A Nanobody Against the Acetyltransferase YqkA, Mutation by Mutation

The target is YqkA, an acetyltransferase from the Terrabacteria group; the chain used here may be a single domain of it.

Target sequence: MIKRIDFQDIHLTKKLFELQRASYHVEAELIGFFDLPPLKESFEEFQRCDETFLGYFYEDELTGALSFTTDGEELTICRMVVHPNHFRKGIAQMLLYDLEENNPESTILKVSTGKDNFPAKPYI

The binder is a nanobody, a single antibody domain that usually meets its target through three loops: CDR1, CDR2 and CDR3.

Starting nanobody: QVQLQESGGGLVQAGGSLRLSCAASGSISSNIVFGWYRQAPGKEREFVAGITSRGITLYADSVKGRFTISRDNDTVYLQMNSLKPEDTAVYYCAAGDDVGGLLFALPDYWGQGTQVTVSS

Modelled complex:
């Protein structure tokens, strides 16, 4: 159901890249702002990403994902994407809970809106 | 189904503190997630902080280390310390059953907002 995505699995990595683009494209339309870094990222650039990804799988389909980095006790959520057809099914919440349970040493959780990650931009 | 009422806004000098409260009432799910957003004049509404039903807290980078979200039953608080003029905005309480709705999609419920003004 939820598992870490191995970027050496190129087929799965490509599915993740496609999910991310679909999710950000809908978000860009909702907020009226299309200059989102993830929409400008090439697949090759995505493959070199240093973020750790958790994928949510439903009937073997990748329907949501969360990425994060750690620095000591601080865990920063960098990306959160859910396929538009699966909105409001608690996928983001389940990914967040799984992240917290598997990283008990991280006492501070942050959501990045910084220079390299724009997906946490709030709803207008 | 869920009603949200903010309080605690006001005028404060730079470097000061304010504590916002949000009282939730109605049909409140045990899995409810609460959050705070803010909207400055001429800017898009932006996520500030969130708290899940399990007590997991989330913060925007712009407020980390200065703001603290907490929850006591159906009342949600935002403690705002070291306030700056750029924190001036209308602050909104929001709620939903999906944390993704607070971060990346529409939350289900909104409060009416409370003005916070930080003067230099």
């Amino acid at each position: 159901m939820i598992k870490r995505i191995d970027f050496q699995d190129i087929h799965l990595t490509k599915k993740l890249f496609e999910l991310q683009r679909a999710s950000y494209h809908v978000e860009a339309e909702l907020i009226g702002f299309f200059d989102l870094p993830p929409l400008k990222e090439s697949f090759e650039e995505f493959q070199r990403c240093d973020e750790t990804f958790l994928g949510y799988f439903y009937e073997d389909e990748l329907t949501g994902a969360l990425s994060f980095t750690t620095d000591g006790e601080e865990l920063t959520i960098c990306r959160m994407v859910v396929h538009p057809n699966h909105f409001r099914k608690g996928i983001a919440q389940m990914l967040l809970y799984d992240l917290e349970e598997n990283n008990p040493e991280s006492t501070i959780l942050k959501v990045s809106t910084g220079k390299d990650n724009f997906p946490a931009k709030p709803y207008i | 189904q869920v009603q949200l009422q903010e309080s605690g806004g006001g005028l404060v000098q730079a470097g000061g503190s304010l504590r916002l409260s949000c009282a939730a009432s109605g049909s409140i799910s045990s899995n409810i997630v609460f959050g705070w957003y803010r909207q400055a004049p001429g800017k898009e509404r932006e996520f500030v902080a969130g708290i899940t039903s399990r007590g997991i807290t989330l913060y925007a980078d712009s407020v980390k280390g200065r703001f603290t979200i907490s929850r006591d039953n159906d009342t949600v608080y935002l403690q705002m310390n070291s306030l700056k003029p750029e924190d001036t905005a209308v602050y909104y309480c929001a709620a939903g059953d999906d944390v993704g709705g607070l971060l990346f999609a529409l939350p289900d419920y909104w409060g009416q907002g409370t003005q916070v003004t930080v003067s230099s």

Residues are numbered sequentially along each chain. In this starting design, residue 33 lies in CDR1, residues 52 to 59 in CDR2 and residues 96 to 108 in CDR3. How it sits on YqkA is unclear, because its modelled placement is not confident, so no starting contacts can be trusted. Every structure and every binding outcome below is computed, and none has been measured in a laboratory. Each design mutates the template, meaning the best design so far, and replaces it only if predicted to bind better.

1. The first design carries Thr57 to Leu in CDR2, with Gly96 to Ala and Val99 to Ile in CDR3. Together they appear beneficial to binding, by prediction, and this design becomes the template. The old contacts are unknown, so only the new ones can be read. Ile99 packs against Ala92, Gln93 and Leu96 on a target helix, and its backbone hydrogen-bonds to Gln93. Leu57 just grazes the target's Leu109, and Ala96 has no lasting contact. A plausible inference is that the larger hydrophobic side chain at 99 suits this partly apolar helix, but the three mutations are not separated.

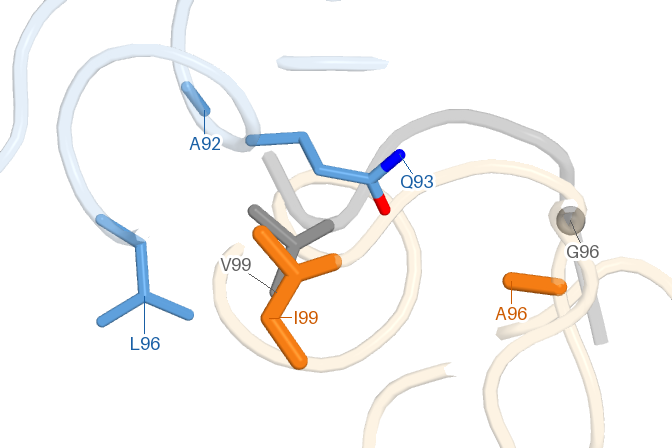
Close-up of Val99 to Ile and Gly96 to Ala, with the old side chains in gray, the new ones in orange and the target's Ala92, Gln93 and Leu96 in blue. Throughout, dashed lines are the polar contacts of just the one model drawn; the text goes by what most predictions agree on, which may be fewer bonds.

2. The next design has one mutation, Phe104 to His in CDR3. The predicted change in binding is an increase, and His104 enters the template. Phe104 packs on the target's Met80, Phe118 and Lys121. His104 keeps Phe118, adds Tyr24, and hydrogen-bonds to the backbone of Met80. Elsewhere, the binder's Glu44 now packs on Ala120 and its Phe47 on Val111. Histidine is aromatic like phenylalanine but also polar, which probably lets it serve both the aromatic neighbors and the exposed backbone.

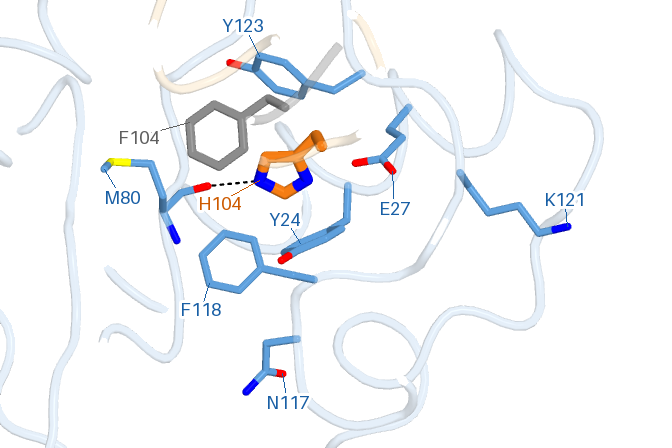
Close-up of Phe104 to His, with the target's Tyr24, Glu27, Met80, Asn117, Phe118, Lys121 and Tyr123.

3. Three CDR3 mutations come together here: Asp97 to His, Asp98 to Tyr and Asp108 to Tyr. In the predictions this variant behaves as a badly compromised binder, and the template stays. In the template, Asp97 lightly touches Gln93, Asp98 lightly touches Ala92 and Gln93, and Asp108 forms a salt bridge with the target's Arg88. The variant has no confidently modelled placement, so its new contacts cannot be read. Tyrosine carries no negative charge to pair with Arg88, so losing that salt bridge is a likely part of the cost, though the other two mutations may share it.

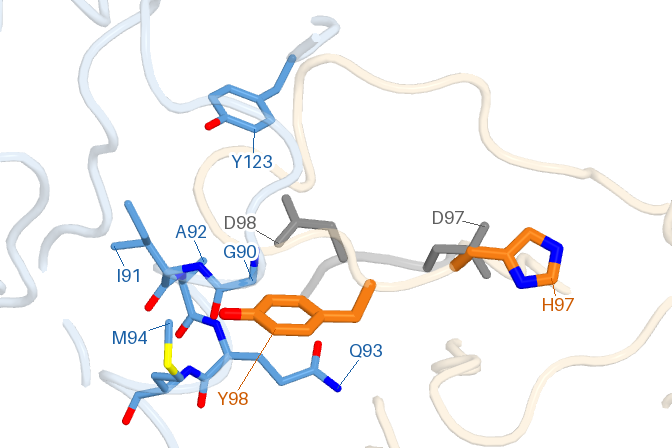
Close-up of Asp98 to Tyr and Asp97 to His, the variant laid onto the earlier design's pose, with the target's Gly90, Ile91, Ala92, Gln93, Met94 and Tyr123.

4. This design combines Ser53 to Gly in CDR2 with Asp97 to Ser and His104 to Phe in CDR3. Carrying all three, the binder is probably weaker than the template, which is kept. Ser53 hydrogen-bonds to the target's Tyr97, and Gly53 has no steady contact. Ser97 also loses the light touch on Gln93. Phe104 packs on Met80 and Phe118 but gives up Tyr24 and the hydrogen bond to Met80's backbone. Asp98 gains packing on Gln93, while Glu44 loses Ala120. The return to phenylalanine fits the inference that a polar aromatic suits position 104, but the shares of the three mutations remain unknown.

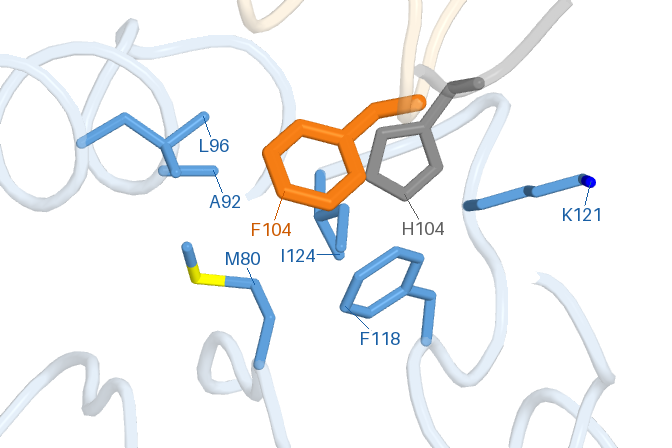
Close-up of His104 to Phe, the old binder laid onto the new pose, with the target's Met80, Ala92, Leu96, Phe118, Lys121 and Ile124.

5. Here Ile56 to Ser, in CDR2, is tested alone. Adding it to the template should make binding weaker, according to the model, so Ile56 stays. Ile56 packs on Leu96, Tyr97, Glu100 and Leu109. Ser56 keeps only Glu100, which it both packs on and hydrogen-bonds. Phe47 also loses Thr113, and His104 loses Tyr24. Serine is small and polar, so in this template its one hydrogen bond probably does not repay the lost hydrophobic packing.

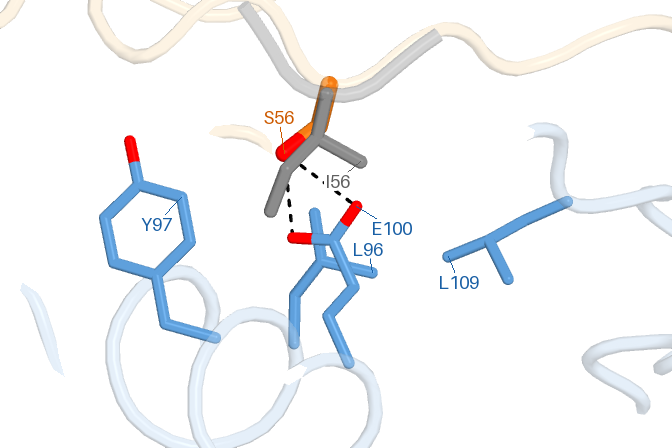
Close-up of Ile56 to Ser, with the target's Leu96, Tyr97, Glu100 and Leu109.

6. Ile56 to Ser is tried again, now with Tyr59 to Glu in CDR2 and Ile99 to Leu in CDR3. Predicted binding strength for this variant seems higher than for the template, and all three mutations are carried forward. Ser56 again hydrogen-bonds to Glu100. Glu59 keeps Tyr59's packing on Ile108 and its backbone bonds to Leu109 and Val111, and adds a salt bridge with the target's Lys110. Leu99 still packs on Ala92, Gln93 and Leu96 but loses its backbone hydrogen bond to Gln93. Thr52 gains a hydrogen bond to Tyr97, while Lys64 loses its packing on Lys110. The new pairing of opposite charges at 59 probably helps, but Glu59 and Leu99 are never tested apart.

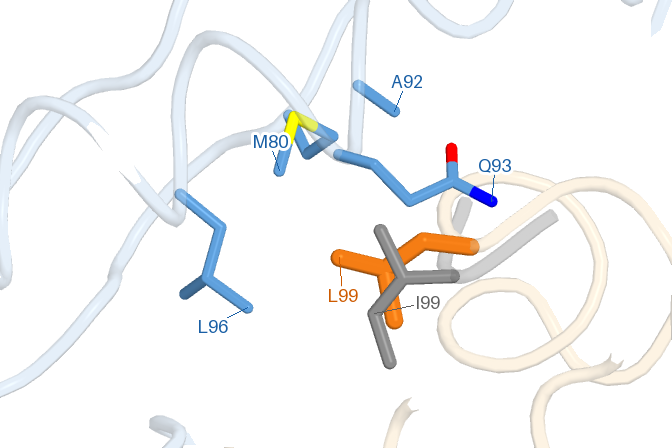
Close-up of Ile99 to Leu, with the target's Met80, Ala92, Gln93 and Leu96.

7. The mutations are Arg54 to Phe and Leu57 to Arg in CDR2, plus Ala105 to Asn in CDR3. As a group they appear detrimental to binding in the predictions, and the template is unchanged. Phe54 keeps Arg54's packing on Tyr97 and adds Gln93. Asn105 touches Asn117, Phe118 and Ala120 only lightly. Arg57, however, loses Leu57's packing on Ile108 and its backbone bonds to Leu109. Contacts to Gln93 appear from Asn31, Val33 and Ser53, while Thr52 loses its hydrogen bond to Tyr97, and Glu44 and Phe47 each lose a packing contact. A charged side chain is probably a poor replacement for leucine beside Ile108, but the mixed contacts do not settle the matter.

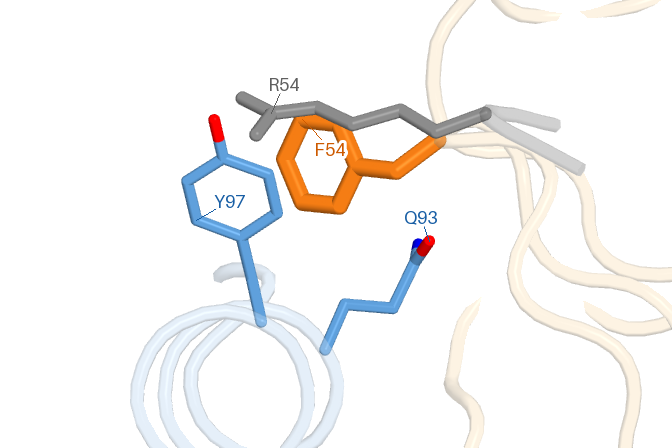
Close-up of Arg54 to Phe, with the target's Gln93 and Tyr97.

8. This design carries Arg54 to Lys and Ser56 to Tyr in CDR2, with Asp98 to Thr in CDR3. The predicted change in binding is a large decrease, so none is kept. In the template, Arg54 packs on Tyr97, Ser56 hydrogen-bonds to Glu100, and Asp98 lightly touches Arg88, Ala92 and Gln93. No confident placement exists for the variant. Lysine preserves the positive charge at 54, so loss of charge there cannot be the explanation. The contacts do not show which mutation does the damage.

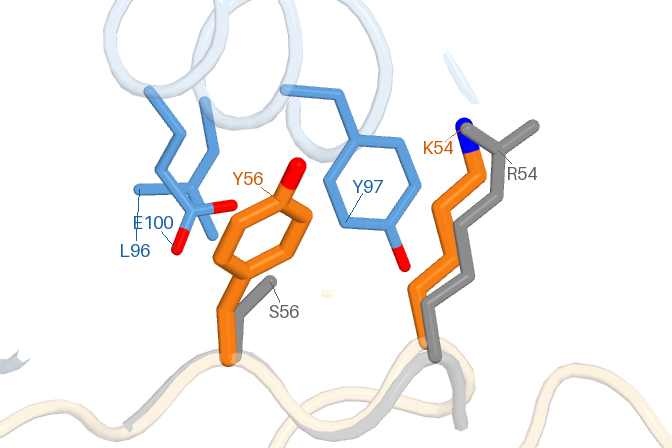
Close-up of Ser56 to Tyr and Arg54 to Lys, the variant laid onto the earlier design's pose, with the target's Leu96, Tyr97 and Glu100.

9. Ser56 to Tyr returns, joined by Leu99 to Ala and Asp108 to Ile in CDR3. The variant behaves as a far weaker binder in the predictions, and the template stands. Leu99 packs on Ala92, Gln93 and Leu96, and Asp108 pairs with Arg88 through a salt bridge. Again the variant's placement is not confident, so its contacts are unknown. Alanine offers much less hydrophobic surface than leucine, a likely loss at 99, but the harm cannot be divided among the three.

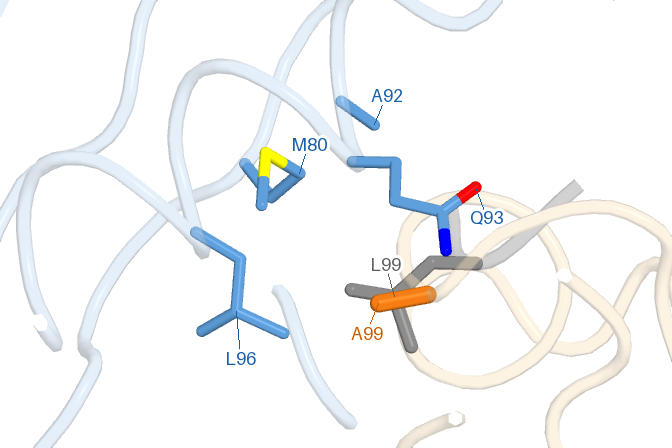
Close-up of Leu99 to Ala, with the target's Met80, Ala92, Gln93 and Leu96.

10. A single CDR3 mutation follows: Gly100 to Ala. Carrying it, the binder is probably stronger than the template, and Ala100 is kept. Gly100 only brushes Ala92, whereas Ala100 lightly touches Met80, Val82 and Ala92. Nearby, Val33 gains packing on Gln93, Asp98 gains a hydrogen bond to Arg88's backbone, and Leu103 gains packing on Met80. Alanine's extra methyl group is small and hydrophobic, which probably suits these apolar neighbors.

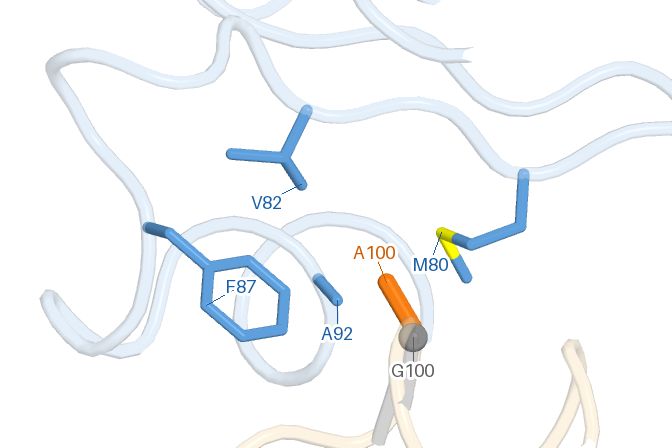
Close-up of Gly100 to Ala, with the target's Met80, Val82, Phe87 and Ala92.

11. The mutations are Val33 to Trp in CDR1, with Asp98 to Ser and Leu103 to Asp in CDR3. Adding them should make binding much weaker, by prediction, and they are dropped. The whole pose shifts. Trp33 touches Gln93 only lightly, where Val33 packs on it. Ser98 moves from Arg88 to Gln93. Leu103 packs on Met80, Val111 and Phe118; Asp103 instead packs around Val82, Phe87, Arg88 and Gly90 and hydrogen-bonds to the backbone from Arg88 to Ala92. Despite those many new bonds, a charged side chain probably cannot replace leucine's hydrophobic packing, though the shift and the companion mutations blur the cause.

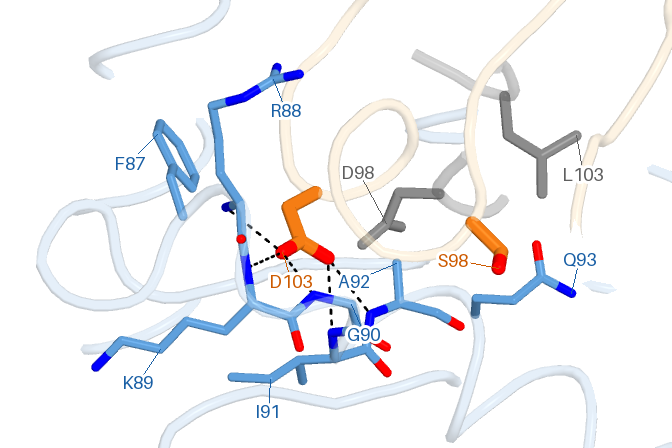
Close-up of Leu103 to Asp and Asp98 to Ser, the old binder laid onto the new pose, with the target's Phe87, Arg88, Lys89, Gly90, Ile91, Ala92 and Gln93.

12. This design has Leu57 to Thr and Glu59 to Tyr in CDR2, and Leu99 to Ile in CDR3. Predicted binding strength seems far lower than for the template, which remains. Thr57 only grazes Leu109, losing Ile108 and the backbone bonds. Tyr59 keeps its backbone bonds but loses Ile108 and the salt bridge with Lys110. Ile99 keeps Ala92, Gln93 and the backbone bond to Gln93 but loses Met80 and Leu96. The binder's Asp61 forms its own salt bridge with Lys110, yet loses contacts with Val111 and Ser112. Tyrosine has no charge to offer Lys110, a probable part of the loss, but the mutations are not separated.

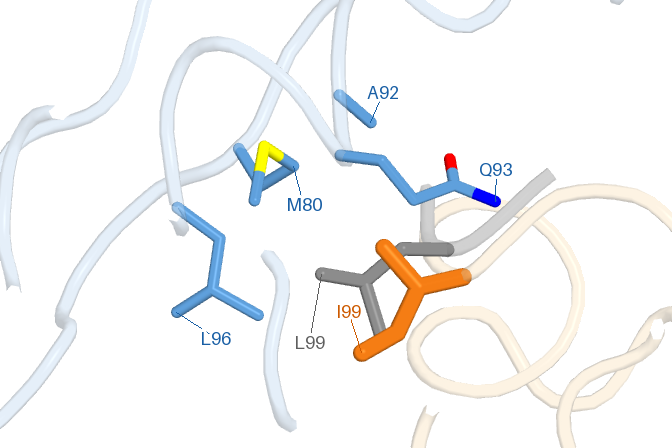
Close-up of Leu99 to Ile, with the target's Met80, Ala92, Gln93 and Leu96.

13. Arg54 to Gly, in CDR2, is made alone. It appears detrimental to binding in the predictions, so Arg54 stays. Arg54 packs on Tyr97 and forms a salt bridge with Glu101; Gly54 barely reaches Tyr97. Thr52 also loses its contacts with Tyr97, and Glu44 loses Lys121. Glycine has neither charge nor side chain, which probably accounts for the loss.

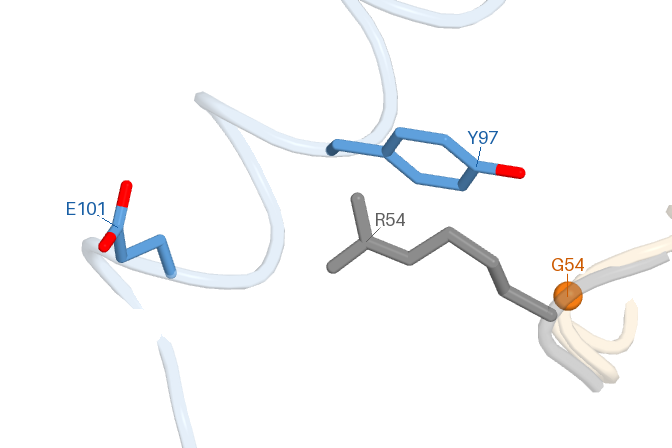
Close-up of Arg54 to Gly, with the target's Tyr97 and Glu101.

14. Thr52 to Ala and Ser56 to Asp in CDR2 are combined with Asp98 to Tyr in CDR3. The predicted change in binding is a large decrease, and the template is kept. Thr52 packs on and hydrogen-bonds to Tyr97, Ser56 hydrogen-bonds to Glu100, and Asp98 packs on Arg88 and hydrogen-bonds to its backbone. The variant has no confident placement. Asp56 would put a negative charge near the negative Glu100, a likely source of repulsion, but its share is unknown.

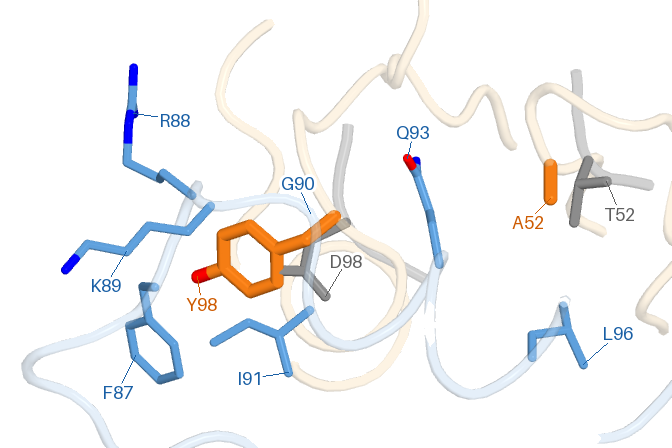
Close-up of Asp98 to Tyr and Thr52 to Ala, with the target's Phe87, Arg88, Lys89, Gly90, Ile91, Gln93 and Leu96.

15. The last design carries only Leu57 to Ile, in CDR2. It behaves as a binder roughly equivalent to the template in the predictions, and the template is retained. Ile57 keeps the backbone bonds to Leu109 but loses Leu57's packing on Ile108. The two side chains are similar in size and both hydrophobic, which probably explains why so little changes.

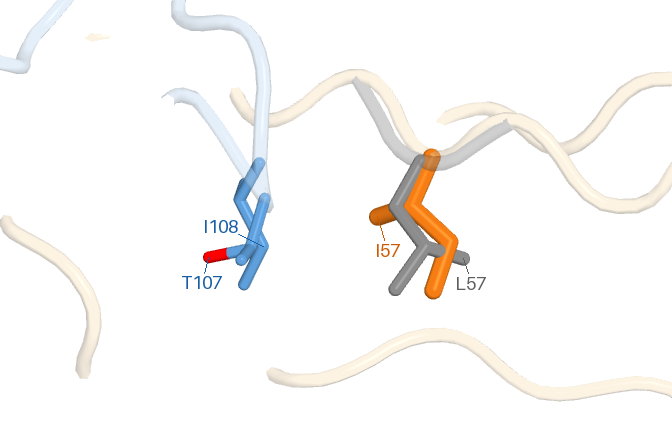
Close-up of Leu57 to Ile, with the target's Thr107 and Ile108.

The overall best is therefore the design from paragraph 10, predicted to bind far better than the starting nanobody, with a confidently modelled interface.

Final nanobody: QVQLQESGGGLVQAGGSLRLSCAASGSISSNIVFGWYRQAPGKEREFVAGITSRGSLLEADSVKGRFTISRDNDTVYLQMNSLKPEDTAVYYCAAADDLAGLLHALPDYWGQGTQVTVSS

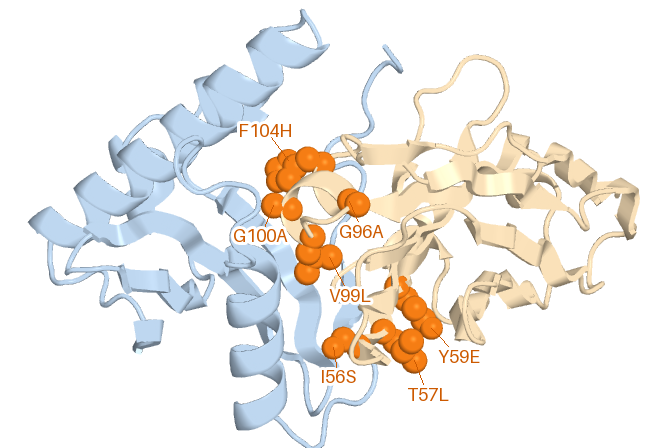
The whole final complex, with the target in pale blue, the binder in pale orange and the side chains that differ from the start as orange spheres.

What this target wants from a binder, as far as the predictions show, is a hydrophobic core with matched charges around it. In CDR3, they favor leucine at 99 and 103 for packing around Met80 and its neighbors, although neither is isolated. Small alanine at 100 and histidine at 104 have firmer support, since each is predicted to help when introduced alone. Aspartate at 98 and 108 suits the area around Arg88; every replacement tried falls in a losing group.

In CDR2, arginine at 54 suits Tyr97 and Glu101, and its loss alone is predicted to hurt. Glutamate at 59 suits Lys110, with its credit shared. Position 57 accepts leucine or isoleucine about equally, while arginine and threonine appear only in weaker groups. Serine at 56 depends on context: alone it is predicted to weaken an earlier template, yet it belongs to the final design. Tyrosine and aspartate there appear only in groups that fare far worse.

The predictions advise against removing charges that have partners, placing a charge at 103, or trimming 99 to alanine, with the last two resting on combined mutations. They also show that more contacts need not mean stronger predicted binding.